Biochemist: The target is a UBL3-like ubiquitin domain-containing protein from Trebouxiophyceae: MGANEVAVRFRHTCGVDSGPYPFPLAASISSLKEKLLAEWPAEGPLAGERPASVAEIKLICSGKFLENNVVLGSLKHVLGEPGSDVVVTMHVVLRPPLPAKAPAAPKAKEPESKSCCCIS

The starting binder is a nanobody, numbered sequentially along its chain: QVQLVESGGGLVQAGGSLRLSCAASGRTSSINSMGWFRQAQGKEREFVATILIIIDVTYYTNSVKGRFTISRDDATNTVYLQMNSLKPEDTAIYYCAAMTGRSFYLMTYARDANYWGQGTQVTVSS

The predicted pose of the binder on its target:
């Protein structure tokens, strides 16, 4: 895509990367989290850790947590020069809601969904 | 299999400073995060600060931002909490905590911690 985009790579603490994905400079951090959740791996060490919502996701860039309403283009000190081939790396950590108490019922396994197959 | 030993608590007047230390020993290579929680009398243990070791990132509860600093000495597996501009509301038992085995998660709830120290009292007088 054009010069008004930036490539963002999501790096999980286990060392697995997602992306890089292009984002417009107008994109909010919450929209980055939505993309990350939509592209969550179906296989590998992350598959069992998929968050229930973007609220559970924290993104970190240059050692600082990014608030949801921050616009990607406002991070000029991290993005480098416009039009560069730089890929911005953001670290991903999870902070789920307070855990549920002892389970009242066993979790039911849902059948596989055919919609997951459209990733490839 | 991890032991945590706190030190540095005490009595200090409002506006003063204290530095807490927490030395980790045992199977320390399994630790993903270290941090501090505190418990005031009659209250639940609450999160204060954490450091996620692999990416060297720190996170604080809002009431201590700008006043407290968590840091880590990699060589000694020791975590520090520098507490400045102390207020009577900071009075509590401060506990060192370590999280293992959940490398995807930020340690911000007491139940995230796998290991605890014995605690050190911090008392801030008016």
């Amino acid at each position: 895509m054009g010069a008004n985009e930036v490539a963002v790579r999501f790096r999980h603490t286990c060392g697995v990367d997602s992306g890089p994905y292009p984002f417009p400079l107008a994109a909010s951090i919450s929209s980055l989290k939505e993309k990350l959740l939509a592209e969550w791996p179906a296989e590998g060490p992350l598959a069992g850790e998929r968050p229930a919502s973007v609220a559970e996701i924290k993104l970190i860039c240059s050692g600082k947590f990014l608030e949801n309403n921050v616009v990607l283009g406002s991070l000029k000190h991290v993005l480098g020069e416009p039009g560069s081939d730089v890929v911005v790396t953001m670290h991903v950590v999870l902070r789920p809601p307070l855990p549920a108490k002892a389970p009242a019922a066993p979790k039911a396994k849902e059948p596989e969904s055919k919609s997951c197959c459209c990733i490839s | 299999q991890v032991q945590l030993v706190e030190s540095g608590g005490g009595l200090v007047q409002a506006g003063g400073s204290l530095r807490l230390s927490c030395a980790a020993s045992g199977r320390t290579s399994s630790i993903n995060s270290m941090g501090w929680f505190r418990q005031a009398q009659g209250k639940e243990r609450e999160f204060v600060a954490t450091i996620l070791i692999i990416i060297d990132v720190t996170y604080y509860t809002n009431s201590v931002k700008g006043r407290f600093t968590i840091s880590r000495d990699d060589a000694t597996n020791t975590v520090y909490l520098q507490m400045n501009s102390l207020k009577p509301e900071d009075t509590a038992i401060y506990y060192c905590a370590a999280m293992t085995g959940r490398s995807f998660y930020l340690m911000t709830y007491a139940r995230d911690a796998n290991y605890w120290g014995q605690g050190t009292q911090v008392t801030v007088s008016s």

Structural biologist: All the structures are modeled, and their effects on binding are estimates that no experiment has tested.

Biochemist: Do the binder substitutions Thr58→Ala and Arg111→Ile tend to improve or spoil binding?

Structural biologist: They are predicted to improve it, making this mutant the current lead. In CDR2, Ala58 only grazes target Phe65, as threonine does. In CDR3, Arg111 rests against target Pro99, whereas Ile111 brushes Leu98 in a shifted pose. An uncharged side chain may suit that nonpolar stretch, but such light contacts explain little.

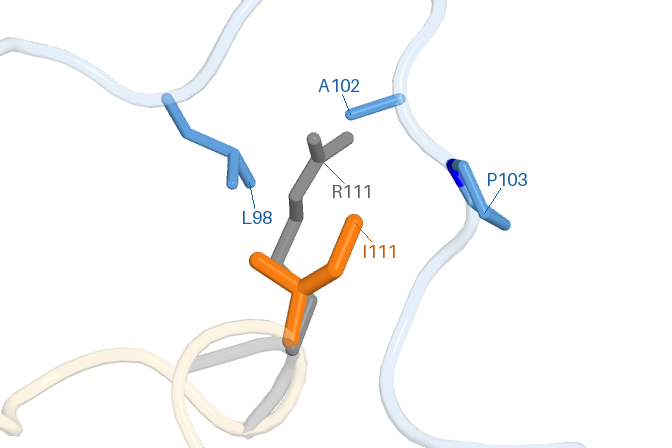
Arg111→Ile near target Leu98, Ala102 and Pro103, with the old side chain gray, the new one orange and target residues blue. Each close-up shows one of several predicted models, with close polar atoms joined by dashes; only those that persist from model to model count as bonds in the text.

Biochemist: Is the mutant with Val57→Ala and Ala113→Tyr a weaker or stronger partner?

Structural biologist: Weaker, the prediction suggests. Ala57 in CDR2 still meets target Ile60, Gly63 and Phe65, but probably covers this hydrophobic patch less fully than valine. CDR3 position 113 makes no lasting contact either way. The binder moves, and its Leu106 loses target Val93.

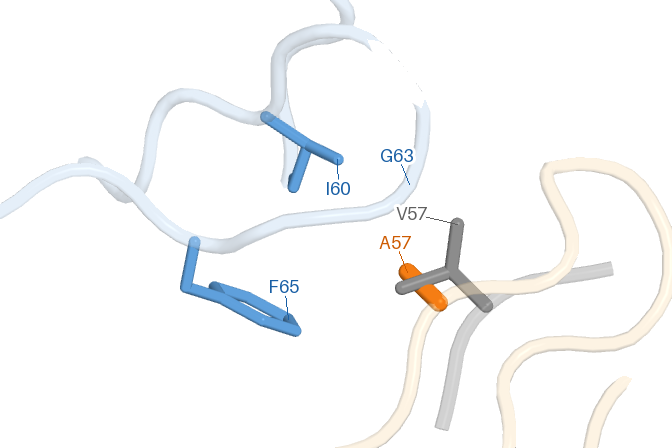
Val57→Ala beside target Ile60, Gly63 and Phe65.

Biochemist: What happens to affinity with Ala58→Ser, Ser103→His and Tyr115→Leu?

Structural biologist: Predicted affinity holds about steady, so the current lead stays. His103 in CDR3 keeps serine's backbone hydrogen bond to target Thr13, Ser58 still skims target Phe65, and position 115 remains off the interface. As the pose adjusts, binder Tyr59 gains a hydrogen bond to target Arg95, while binder Tyr105 loses its packing against target Glu49.

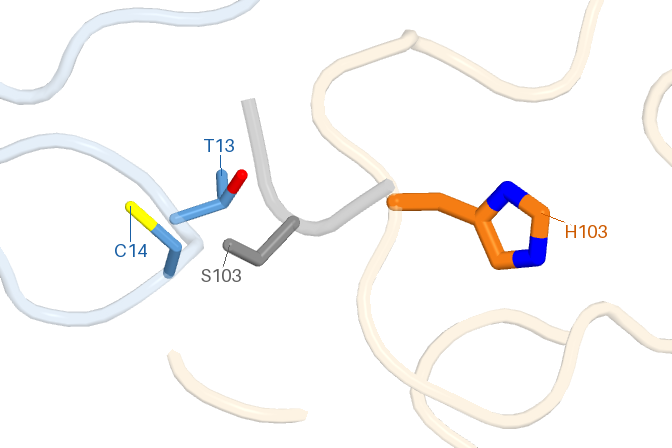
Ser103→His beside target Thr13 and Cys14.

Biochemist: Would you expect Ile55→Tyr with Tyr109→Arg to improve, impair or maintain binding?

Structural biologist: I expect it to impair binding severely, and no reliable pose emerges. In the current lead, Ile55 in CDR2 touches target His91, while Tyr109 in CDR3 lies against target Pro97 and Leu98 and hydrogen-bonds to the Pro96 backbone. Arginine would replace that ring with a positive charge near target Arg95, which may be costly.

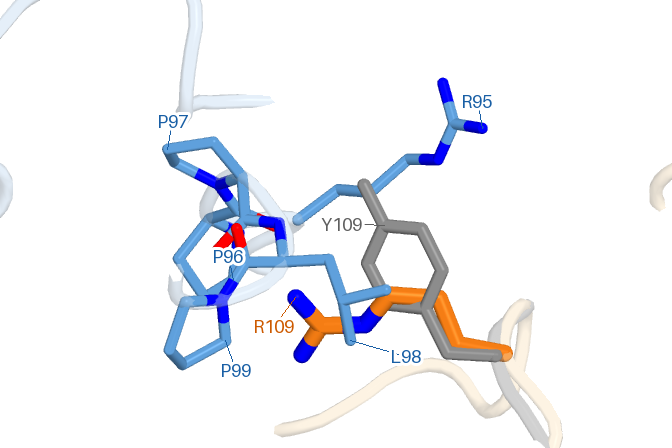
Tyr109→Arg overlaid beside the target stretch from Arg95 to Pro99.

Biochemist: Does Phe104→Leu with Asn114→Asp tend to help or harm binding?

Structural biologist: It helps in the model, and this mutant becomes the current lead. Like phenylalanine, Leu104 in CDR3 nestles against target Cys14, Leu46 and Glu49 and bonds backbone to backbone with Leu94, but it exchanges Pro45 for His12. The pose shifts, bringing binder Leu106 against target Arg95. Leucine may fit better, though Asp114, which has no steady target contact, could contribute indirectly.

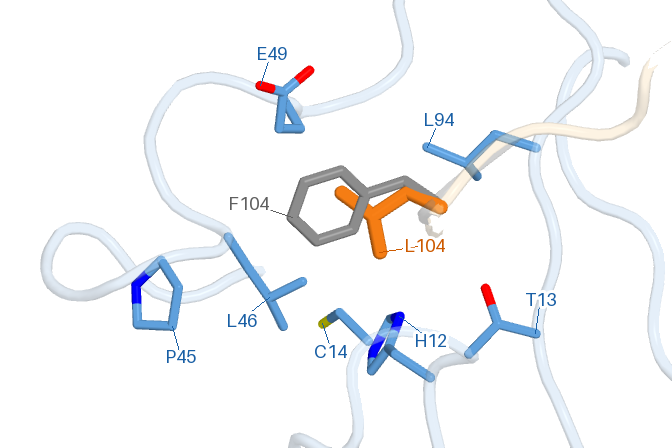
Phe104→Leu among target His12, Cys14, Pro45, Leu46, Glu49 and Leu94.

Biochemist: Do Ile55→Tyr and Ser103→Pro make a weaker or stronger partner?

Structural biologist: A weaker one, as modeled. Tyr55 extends isoleucine's contact with target His91 to Thr13 and Ile60, and hydrogen-bonds to His91. Pro103 keeps the backbone bond to target Thr13 but loses Cys14. Proline's rigidity may strain CDR3 and outweigh the added contacts, though the two effects cannot be separated.

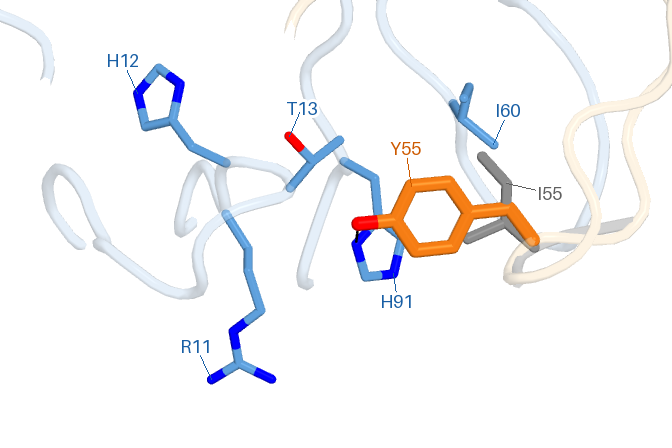
Ile55→Tyr overlaid near target Thr13, Ile60 and His91.

Biochemist: How does affinity respond to Leu104→Phe, Thr108→Asn and Tyr109→Asn?

Structural biologist: Predicted affinity falls sharply, with no dependable pose. Phe104 is accommodated in earlier designs, so suspicion falls on the asparagines. Thr108 in CDR3 both touches and hydrogen-bonds to target Arg95, and a small polar residue at 109 would poorly replace the ring against target Pro97 and Leu98.

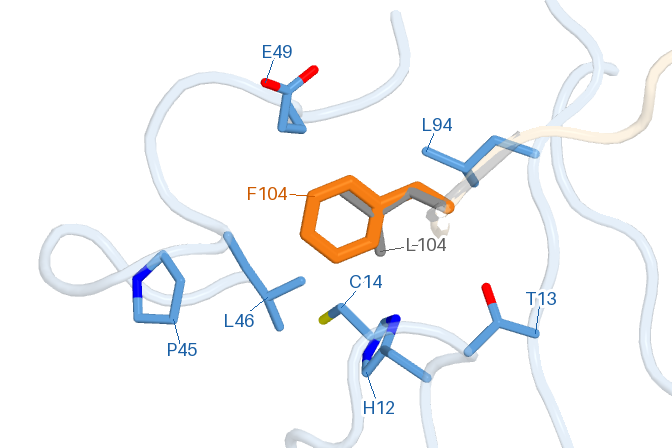
Leu104→Phe overlaid among target His12, Cys14, Leu46, Glu49 and Leu94.

Biochemist: What is your estimate for Tyr105→Lys with Tyr109→Ile?

Structural biologist: They likely impair binding greatly, as the model finds no convincing placement. Tyr105 in CDR3 hydrogen-bonds to target Glu49 and lies against Leu94 and Pro96. Lysine could pair with the glutamate, but removing both tyrosines probably sacrifices broad surfaces suited to the target's prolines.

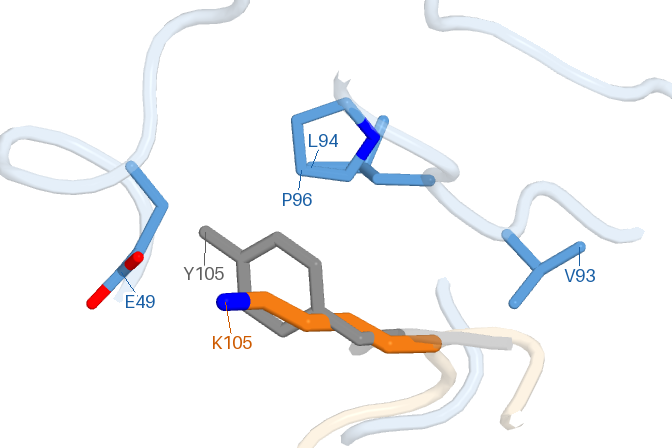
Tyr105→Lys overlaid near target Glu49, Val93, Leu94 and Pro96.

Biochemist: Do Ile54→Leu, Ser103→Asp and Tyr109→Phe tend to improve or spoil binding?

Structural biologist: They are predicted to spoil it badly, leaving the pose unresolved. Ile54 in CDR2 only brushes target Thr13, and Phe109 retains a ring, so those changes look mild. Asp103 would put a charge beside target Thr13 and Cys14, a possible but unproven cause.

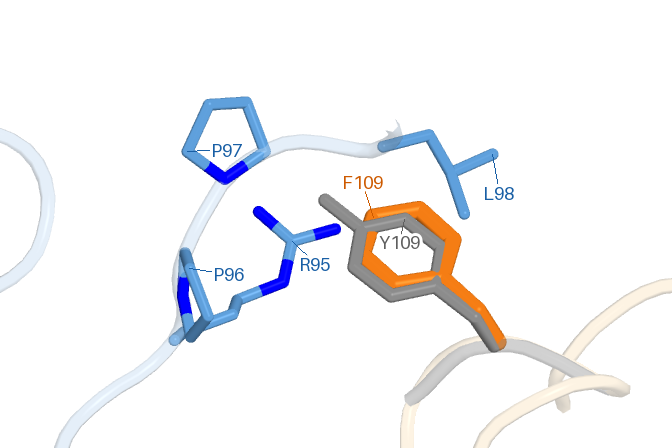
Tyr109→Phe overlaid beside target Arg95, Pro96, Pro97 and Leu98.

Biochemist: Is the Val57→Ala, Tyr109→Arg mutant a weaker or stronger partner?

Structural biologist: Much weaker, by prediction. Ala57 now hardly reaches target Ile60, Gly63 and Phe65. Arg109 keeps target Leu98 and bonds to the Pro96 backbone, but leaves Pro97 and presses against the like-charged Arg95. The displaced binder gains contacts through Tyr105 and Leu106, yet its Ser103 loses target Thr13 and its Leu104 loses target Cys14 and Leu46.

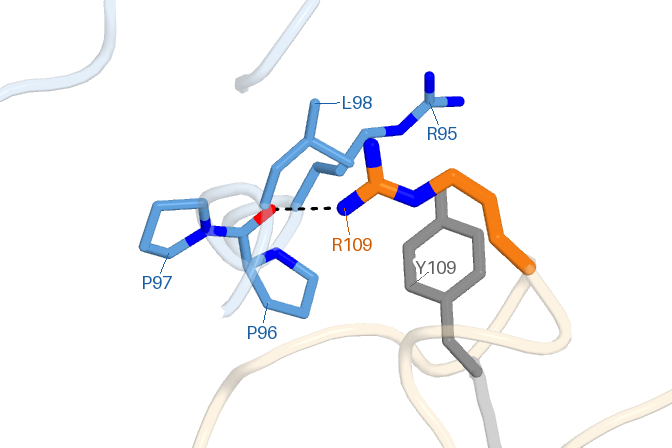
Tyr109→Arg beside target Arg95, Pro96, Pro97 and Leu98.

Biochemist: What happens to affinity when Leu52→Tyr and Leu106→Phe are introduced?

Structural biologist: Computed affinity drops steeply. Tyr52 in CDR2 keeps target Val93 and adds a hydrogen bond to Thr13. Phe106 in CDR3 retains leucine's contacts and adds packing on target Lys58 and Leu94, while binder Tyr109 loses target Pro97. The contacts don't explain so large a drop, though two rings around target Val93 may be too bulky.

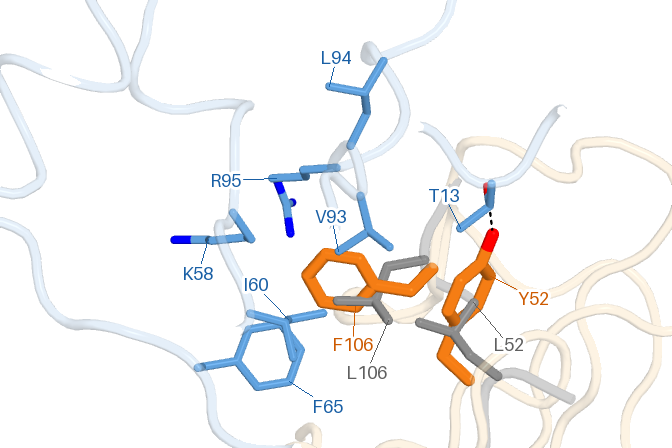
Leu106→Phe and Leu52→Tyr near target Thr13, Lys58, Phe65, Val93 and Leu94.

Biochemist: Would Ile55→Tyr, Thr108→Glu and Tyr109→Arg improve, impair or maintain binding?

Structural biologist: They are predicted to improve it, and this mutant becomes the current lead. Tyr55 adds target Thr13 and a hydrogen bond to His91. Glu108 replaces threonine's hydrogen bond with salt bridges to target Lys58 and Arg95. Arg109 trades target Pro97 and Leu98 for Arg95 and a bond to the Pro96 backbone. In the shifted pose, binder Tyr59 hydrogen-bonds to target Lys58, and framework Lys65 pairs with target Glu67.

Tyr55 and Arg109 fare badly together without Glu108, so I infer that its negative charge eases the repulsion between the arginines. That earlier mutant also lacks Leu104 and Asp114, however, so the comparison is imperfect.

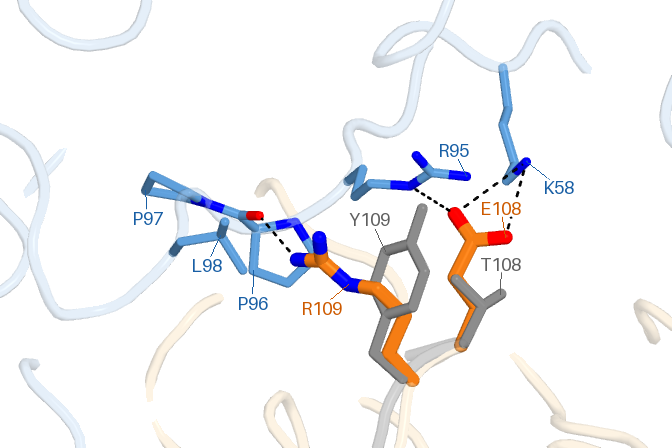
Tyr109→Arg and Thr108→Glu overlaid near target Lys58, Arg95 and Pro96.

Biochemist: Do Thr100→Val, Leu104→Tyr and Leu106→Ile tend to help or harm binding?

Structural biologist: They harm it greatly in the model. Tyr104 touches only target Thr13, abandoning Cys14, Leu46, Glu49 and the backbone bond with Leu94. Since phenylalanine fits there, the hydroxyl may be unwelcome. Ile106 keeps target Phe65 and Val93 but loses Lys58, and CDR3 position 100 stays off the interface.

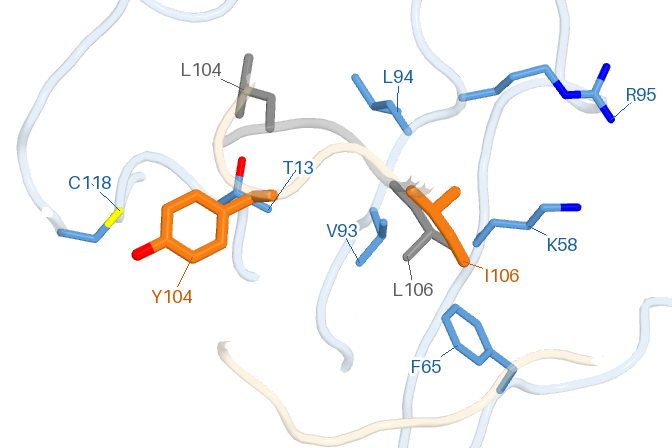
Leu104→Tyr and Leu106→Ile near target Thr13, Lys58, Phe65, Val93 and Leu94.

Biochemist: Do Tyr59→Gln, Ser103→Leu and Leu106→Met give a weaker or stronger partner?

Structural biologist: A far weaker one is predicted. Gln59 in CDR2 keeps target Phe65 but loses tyrosine's packing and hydrogen bond with Lys58. Met106 loses target Lys58 and Val93, while Leu103 preserves the backbone bond to Thr13. Thinner coverage around target Lys58 may be responsible.

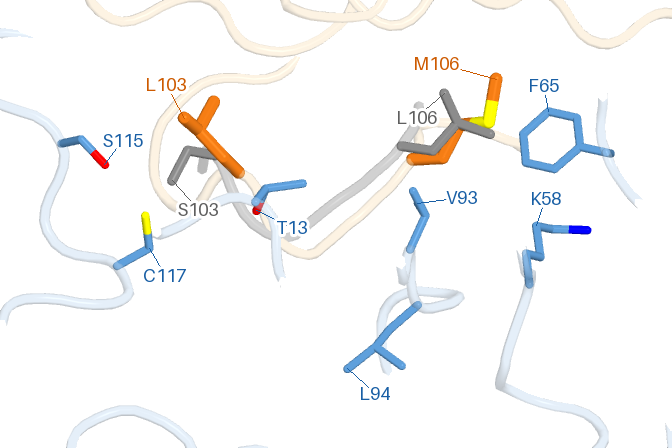
Leu106→Met and Ser103→Leu near target Thr13, Lys58, Phe65 and Val93.

Biochemist: What happens to affinity with Arg102→Val and Leu106→Met?

Structural biologist: Predicted affinity falls a long way. Val102 in CDR3 gives up only a glancing touch on target Pro96, and Met106 keeps all of leucine's partners. The pose shifts, with binder Tyr55 and Met99 gaining contacts and binder Leu104 losing target Leu46. These changes don't clearly account for the decline.

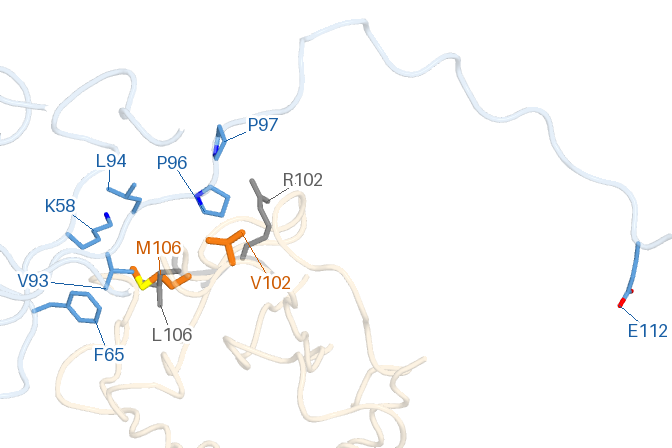
Leu106→Met and Arg102→Val near target Lys58, Phe65, Val93 and Pro96.

Biochemist: Which design comes out best overall?

Structural biologist: The current lead, which carries Ile55→Tyr, Thr58→Ala, Phe104→Leu, Thr108→Glu, Tyr109→Arg, Arg111→Ile and Asn114→Asp. It is predicted to bind far better than the starting nanobody, with a confidently modeled interface.

Its sequence is: QVQLVESGGGLVQAGGSLRLSCAASGRTSSINSMGWFRQAQGKEREFVATILIIYDVAYYTNSVKGRFTISRDDATNTVYLQMNSLKPEDTAIYYCAAMTGRSLYLMERAIDADYWGQGTQVTVSS

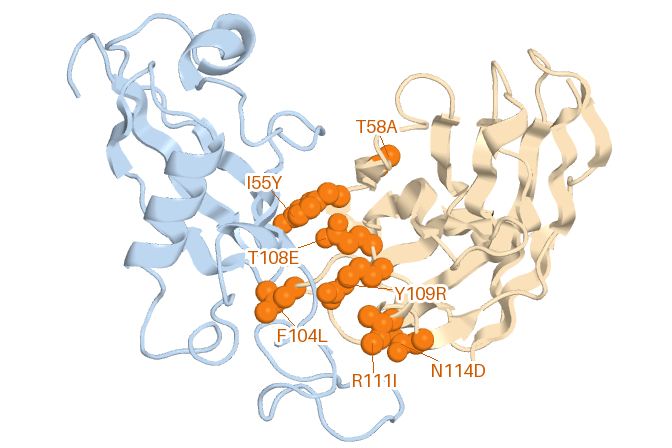
The final complex, with the target pale blue, the binder pale orange and side chains that differ from the start as orange spheres.

Biochemist: What does this target want from a binder?

Structural biologist: The predictions favor a CDR3 whose residues 104 and 106 bond backbone to backbone with target Leu94. Leucine suits both, with 104 against target Cys14 and Leu46 and 106 against Phe65 and Val93. Binder Tyr105 supplies a ring for target Pro96 and a hydroxyl for Glu49, and acidic Glu108 complements target Lys58 and Arg95. In CDR2, the favored set is nonpolar Leu52 on target Val93, Val57 on Ile60 and Phe65, and hydrogen-bonding tyrosines at 55 and 59 for target His91 and Lys58.

The predictions argue against shrinking binder Val57, enlarging Leu52, putting proline or aspartate at 103 or tyrosine at 104, or replacing Tyr59, Tyr105 or Leu106. Replacing Tyr109 fares well only as arginine alongside Glu108. Because the substitutions all come in groups, these single-position preferences remain inferences.